Mutating an antibody Fv against a bacterial DUF2442 protein

The target is a bacterial DUF2442 domain-containing protein, possibly just one domain of it.

Target sequence: MYPSVISVSPLNDYKLLLVFETSEKRIFDVAPYLNTGKFAELRNPSVFHTVTVKFDTIEWSNQLDIDPEFLYEKSVKAEA

Starting Fv: VH: EVQLVESGGGLVQPGGSLRLSCAASGFGGDFMRMHWVRQAPGKGLEWVASILQMLGRTSYADSVKGRFTISADTSKNTAYLQMNSLRAEDTAVYYCARLGRHRKSYWGQGTLVTVSS VL: DIQMTQSPSSLSASVGDRVTITCRASQSIRDHLAWYQQKPGKAPKLLIYSASSLKSGVPSRFSGSRSGTDFTLTISSLQPEDFATYYCQQPYSYSATFGQGTKVEIK

All structures and binding effects here are predicted by computation, not measured. Numbering is sequential along each chain. Antibody residues are marked heavy or light, and unmarked residues are the target's.

In the starting design, heavy F31 sits among Y33, F39, I66 and F70, while heavy L52, M54 and L55 cover the helix around F70. Salt bridges join heavy R33 to D67 and E69, heavy R57 to E69 and E73, heavy R101 to D56, heavy R103 to E59, heavy K104 to D65, and light R30 to E21. The light chain also reaches M1 and F55. Each variant is compared with the template, the best design so far.

1. Heavy M32H, heavy H102S and light Y94T together are predicted to be helpful, and become the template. In CDR-H1, the methionine only grazed D65, whereas histidine hydrogen-bonds to its side chain and backbone and lies against I66 and D67. Heavy R98 gains a salt bridge to D65. Heavy S102 keeps the F55 contact, and light T94 brushes E69. Credit cannot be divided from this variant alone.

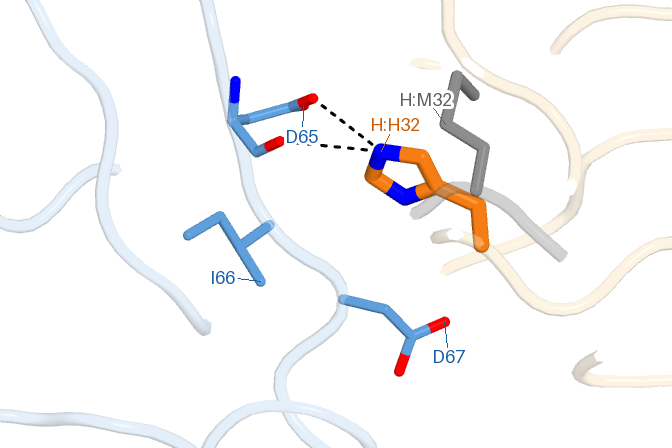
Heavy M32H beside target D65, I66 and D67, with the old side chain gray, the new one orange and target residues blue. These views use one predicted model apiece and draw its polar contacts as dashes; the discussion ignores those that don't recur across predictions.

2. Restoring histidine in CDR-H3 with heavy S102H is predicted to be harmful. Both residues touch F55, so the contacts do not explain the difference, but the serine probably contributed to the previous gain.

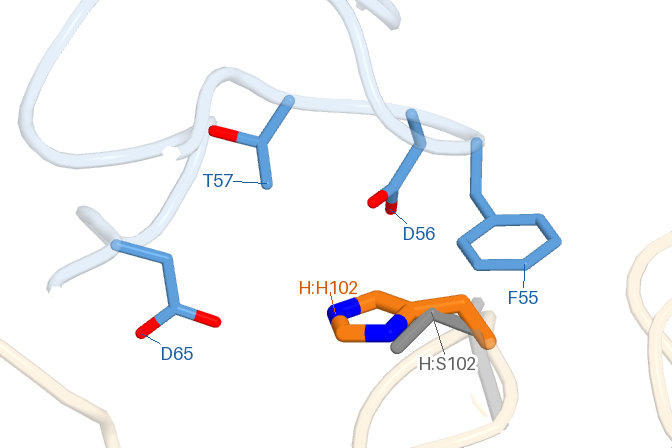
Heavy S102H with target F55, D56, T57 and D65.

3. Heavy R98H, at the base of CDR-H3, is predicted to be harmful. The salt bridge to D65 disappears, and histidine finds no lasting partner. It probably lacks the reach and dependable positive charge this aspartate favors.

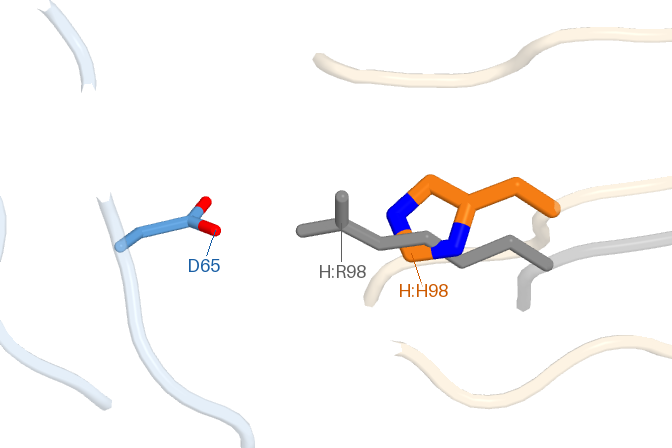
Heavy R98H near target D65.

4. The pair heavy R33K and heavy S102Y is predicted to be harmful. Lysine bridges D67 and E69, but the backbone hydrogen bond to D67 goes. Tyrosine adds contact with K54, while heavy R98 loses its bridge to D65. Either mutation could be responsible.

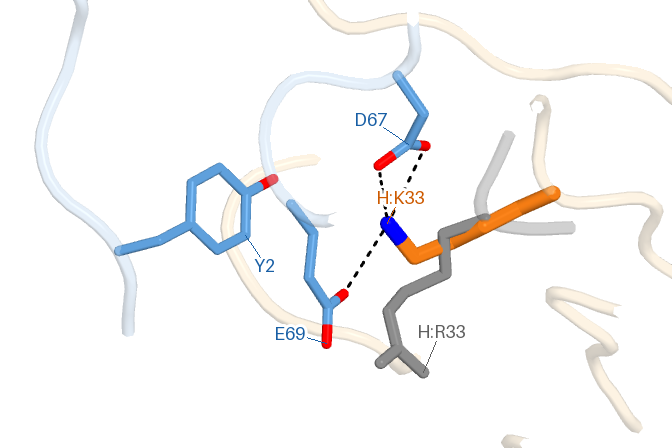
Heavy R33K with target Y2, D67 and E69.

5. Combining heavy L52I, heavy R101K and light P91K is predicted to be harmful. Isoleucine adds a D67 contact, and light K91 holds nothing. Heavy K101 stays against D56 but gives up arginine's Y2 contact and S4 hydrogen bond, a plausible but unisolated cost.

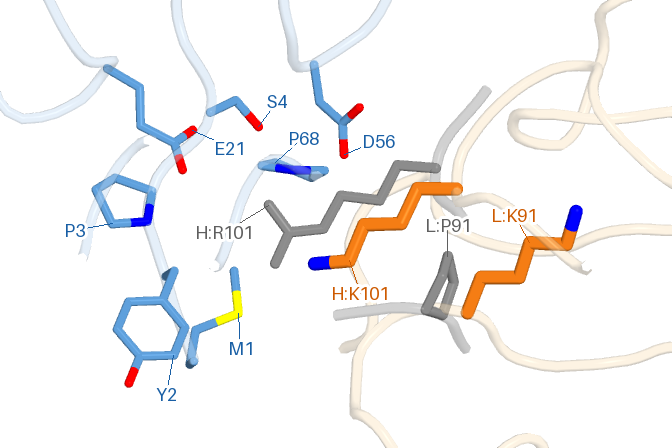
Heavy R101K and light P91K near target M1, Y2, S4, E21 and D56.

6. Heavy H32N with light T94Y is predicted to be harmful. Asparagine hydrogen-bonds to D65 and the D67 backbone but loses the ring's close fit along D65, I66 and D67. The tyrosine's new hydrogen bond to E69 does not rescue the pair.

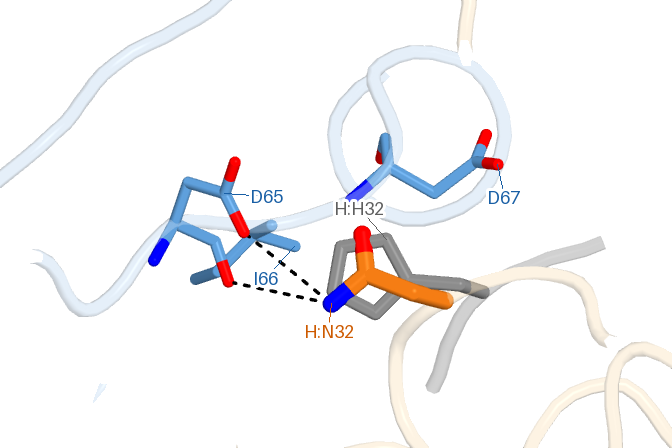
Heavy H32N with target D65, I66 and D67.

7. In CDR-H2, heavy M54G is predicted to be helpful and joins the template. Methionine rested against F70, which glycine scarcely reaches. However, heavy F31 regains a backbone hydrogen bond with D67, and heavy H32 also bonds to that residue. Removing bulk may let the neighboring CDR-H1 settle better.

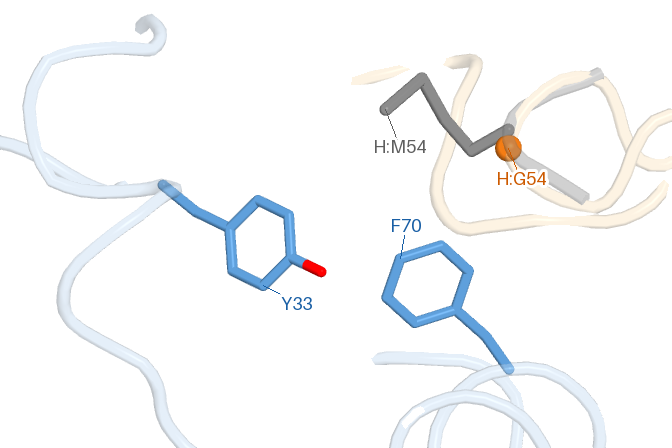
Heavy M54G beside target Y33 and F70.

8. Heavy D30G, in CDR-H1, is predicted to be harmful. The aspartate only skimmed F70, yet without it heavy H32 loses contact with I66 and D67, despite a new backbone bond between heavy G28 and K38. The aspartate may help by supporting the loop's shape.

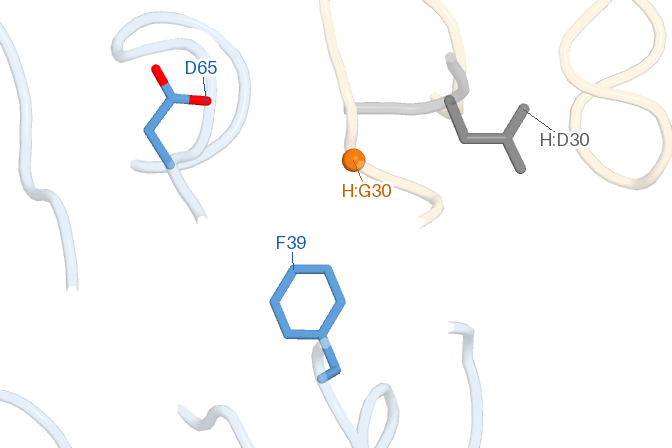
Heavy D30G with target F39 and D65, the old binder laid onto the new pose.

9. Heavy H32D is predicted to be very harmful. Histidine's hydrogen bonds and close fit give way to a carboxylate beside the negatively charged D65, so repulsion is a likely cause. The Fv moves on the target, and heavy R101 lets go of S4 and D56.

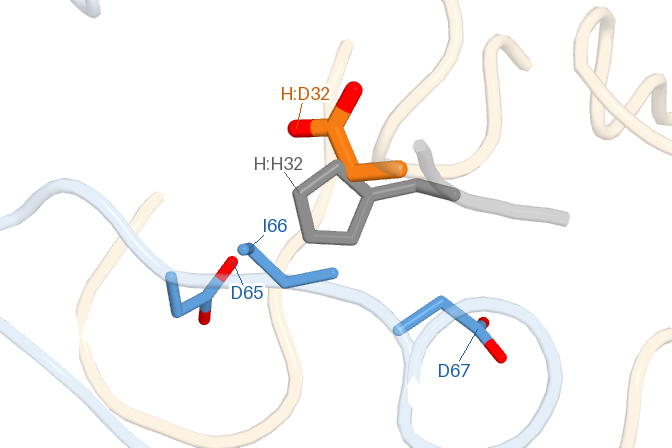
Heavy H32D beside target D65, I66 and D67.

10. Heavy S102G is predicted to be helpful and is carried forward. This position now hardly touches F55, while light S50 moves against that ring and heavy F27 meets L64. Heavy H32 and heavy R101 lose some contacts. The trend from histidine to serine to glycine suggests that space or backbone freedom matters here.

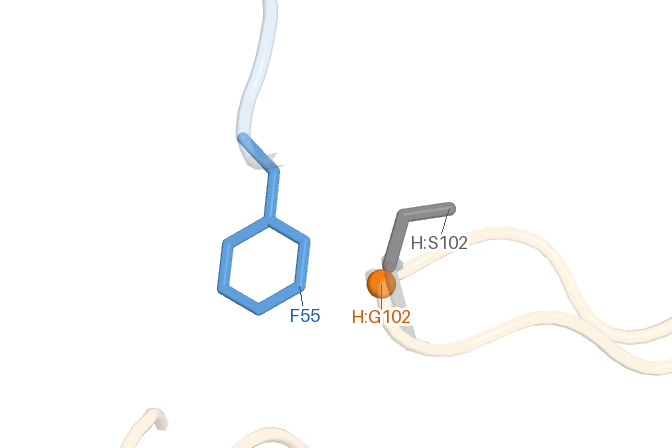
Heavy S102G next to target F55.

11. Together, heavy L52Y, heavy G102M and light Y92A are predicted to be strongly harmful. The new tyrosine adds contact and a hydrogen bond with F70, and methionine reaches D56. Alanine abandons M1, however, and heavy R101 leaves Y2. Renewed bulk at heavy 102 may contribute, though no mutation is isolated.

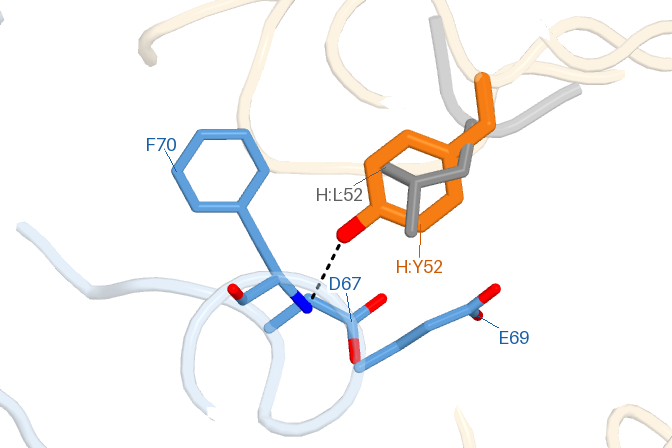
Heavy L52Y with target D67, E69 and F70.

12. Heavy G28D plus light H32Y is predicted to be helpful, and both enter the template. The aspartate rests against T36. In CDR-L1, where histidine had no stable partner, tyrosine hydrogen-bonds to S4 and E21 and leans on F55. Heavy R101 recovers its S4 bond. A hydroxyl-bearing ring seems suited to this mixed polar and aromatic patch, though the pair shares the credit.

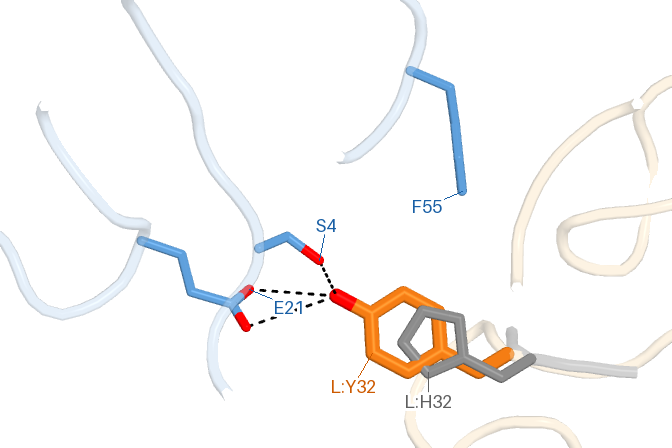
Light H32Y with target S4, E21 and F55.

13. The combination of heavy F31L, heavy L52V and light Y32L is predicted to be harmful. Heavy L31 keeps phenylalanine's partners, but the shorter valine falls back from E69, and light L32 loses S4, E21 and F55. These withdrawals are the likelier explanation.

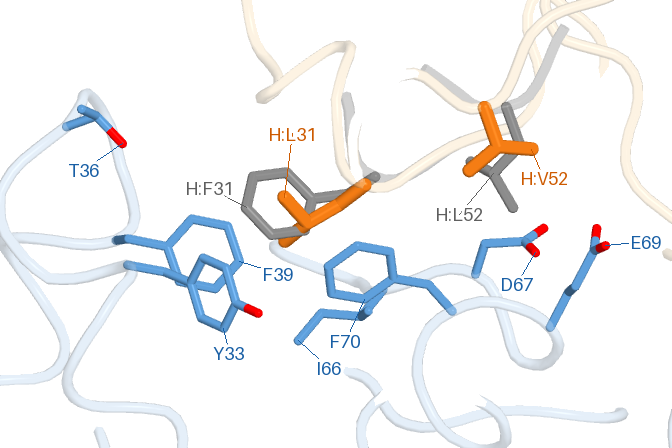
Heavy F31L and L52V among target Y33, F39, I66, D67, E69 and F70.

14. Alone, heavy H32L is predicted to be very harmful. Leucine still lies against D65 and I66 but cannot hydrogen-bond to the D65 side chain or backbone. Filling this space is apparently insufficient without a polar partner for the aspartate.

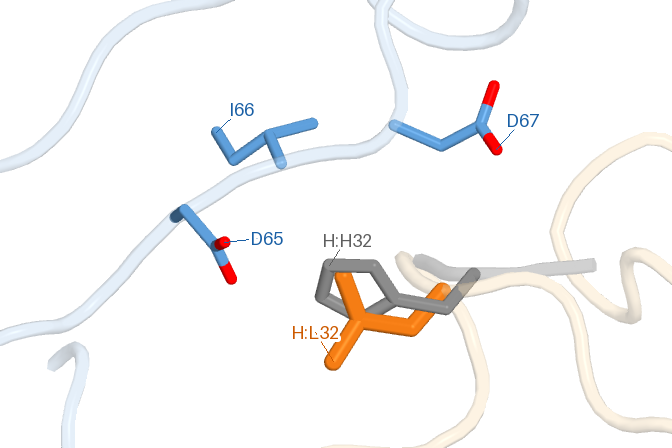
Heavy H32L with target D65, I66 and D67.

15. Heavy L55F, heavy R101G and light R30F are jointly predicted to be strongly harmful. Heavy F55 loses leucine's E69 contact. Glycine keeps a backbone bond to Y2 but gives up S4 and the target's F55, and light F30 forfeits the E21 salt bridge. Removing the arginines plausibly loosens this side of the interface.

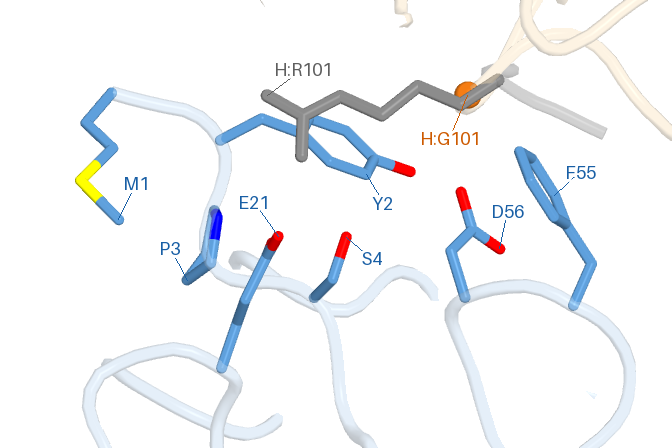
Heavy R101G near target Y2, S4, E21, F55 and D56.

16. By itself, heavy R101Q is predicted to be very harmful. Glutamine still meets F55 but loses the contact with Y2 and the hydrogen bonds to its backbone and to S4. Arginine's long, charged, hydrogen-donating side chain appears important beside the target's N-terminus.

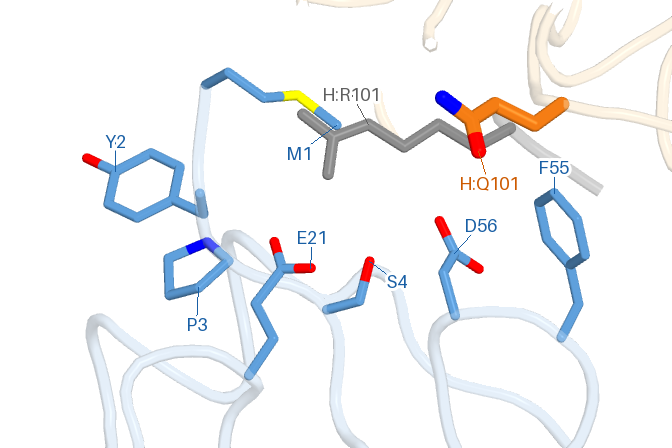
Heavy R101Q near target Y2, S4, E21, F55 and D56.

17. Light T94Y, in CDR-L3, is predicted to be harmless, with no clear gain, so threonine stays. Tyrosine keeps Y2, adds contact with M1 and E69, and hydrogen-bonds to the M1 backbone. The contacts do not explain why this brings no benefit. The result points to heavy H32N as the problem in variant 6, although that template differed.

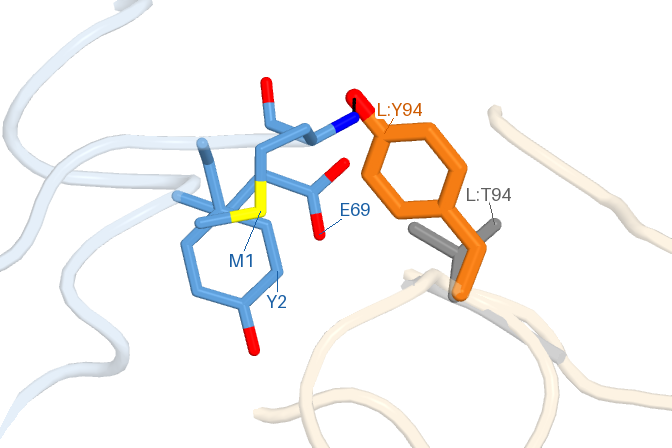
Light T94Y with target M1, Y2 and E69.

18. Heavy H32Y with heavy R103Y is predicted to be strongly harmful. Heavy Y32 loses D65 and I66 and only grazes D67, perhaps because it is too large. Heavy Y103 touches F55 but trades the E59 salt bridge for a hydrogen bond. Both losses may count.

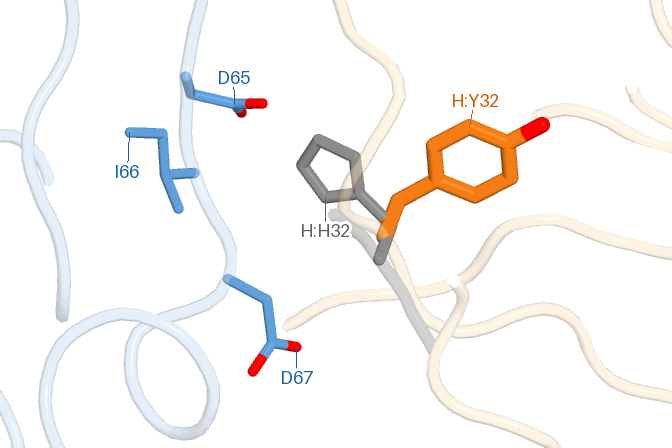
Heavy H32Y with target D65, I66 and D67.

The best design overall is variant 12, predicted to be much better than the start, with a confidently modelled interface. It carries heavy G28D, M32H, M54G and H102G, and light H32Y and Y94T.

Final Fv: VH: EVQLVESGGGLVQPGGSLRLSCAASGFDGDFHRMHWVRQAPGKGLEWVASILQGLGRTSYADSVKGRFTISADTSKNTAYLQMNSLRAEDTAVYYCARLGRGRKSYWGQGTLVTVSS VL: DIQMTQSPSSLSASVGDRVTITCRASQSIRDYLAWYQQKPGKAPKLLIYSASSLKSGVPSRFSGSRSGTDFTLTISSLQPEDFATYYCQQPYSTSATFGQGTKVEIK

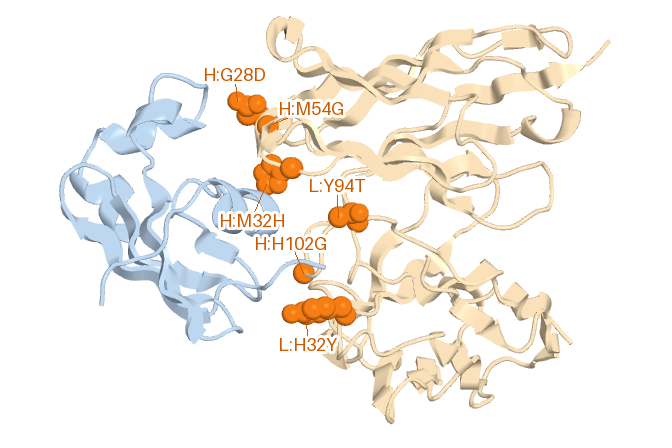
The final complex, with the target pale blue, the binder pale orange and side chains that differ from the start as orange spheres.

The predictions favor a binder that meets this acidic surface with positive charges and well-placed hydrogen bonds. Around D65, they favor histidine at heavy 32, which combines bonding with a close fit, and arginine at heavy 98. Near Y2, S4 and F55, they favor arginine at heavy 101, with light Y32 alongside reaching E21. Heavy R33, R57, R103 and K104 and light R30 supply further salt bridges, while heavy F31, L52 and L55 provide hydrophobic contact along the patch from Y33 to the F70 helix, though none of these was tested alone.

The predictions also favor glycine at heavy 54 and 102 and keeping aspartate at heavy 30, while light 94 accepts threonine or tyrosine. They argue against an acidic or purely hydrophobic residue facing D65, shortening the key arginines, and adding bulk simply to make more contacts.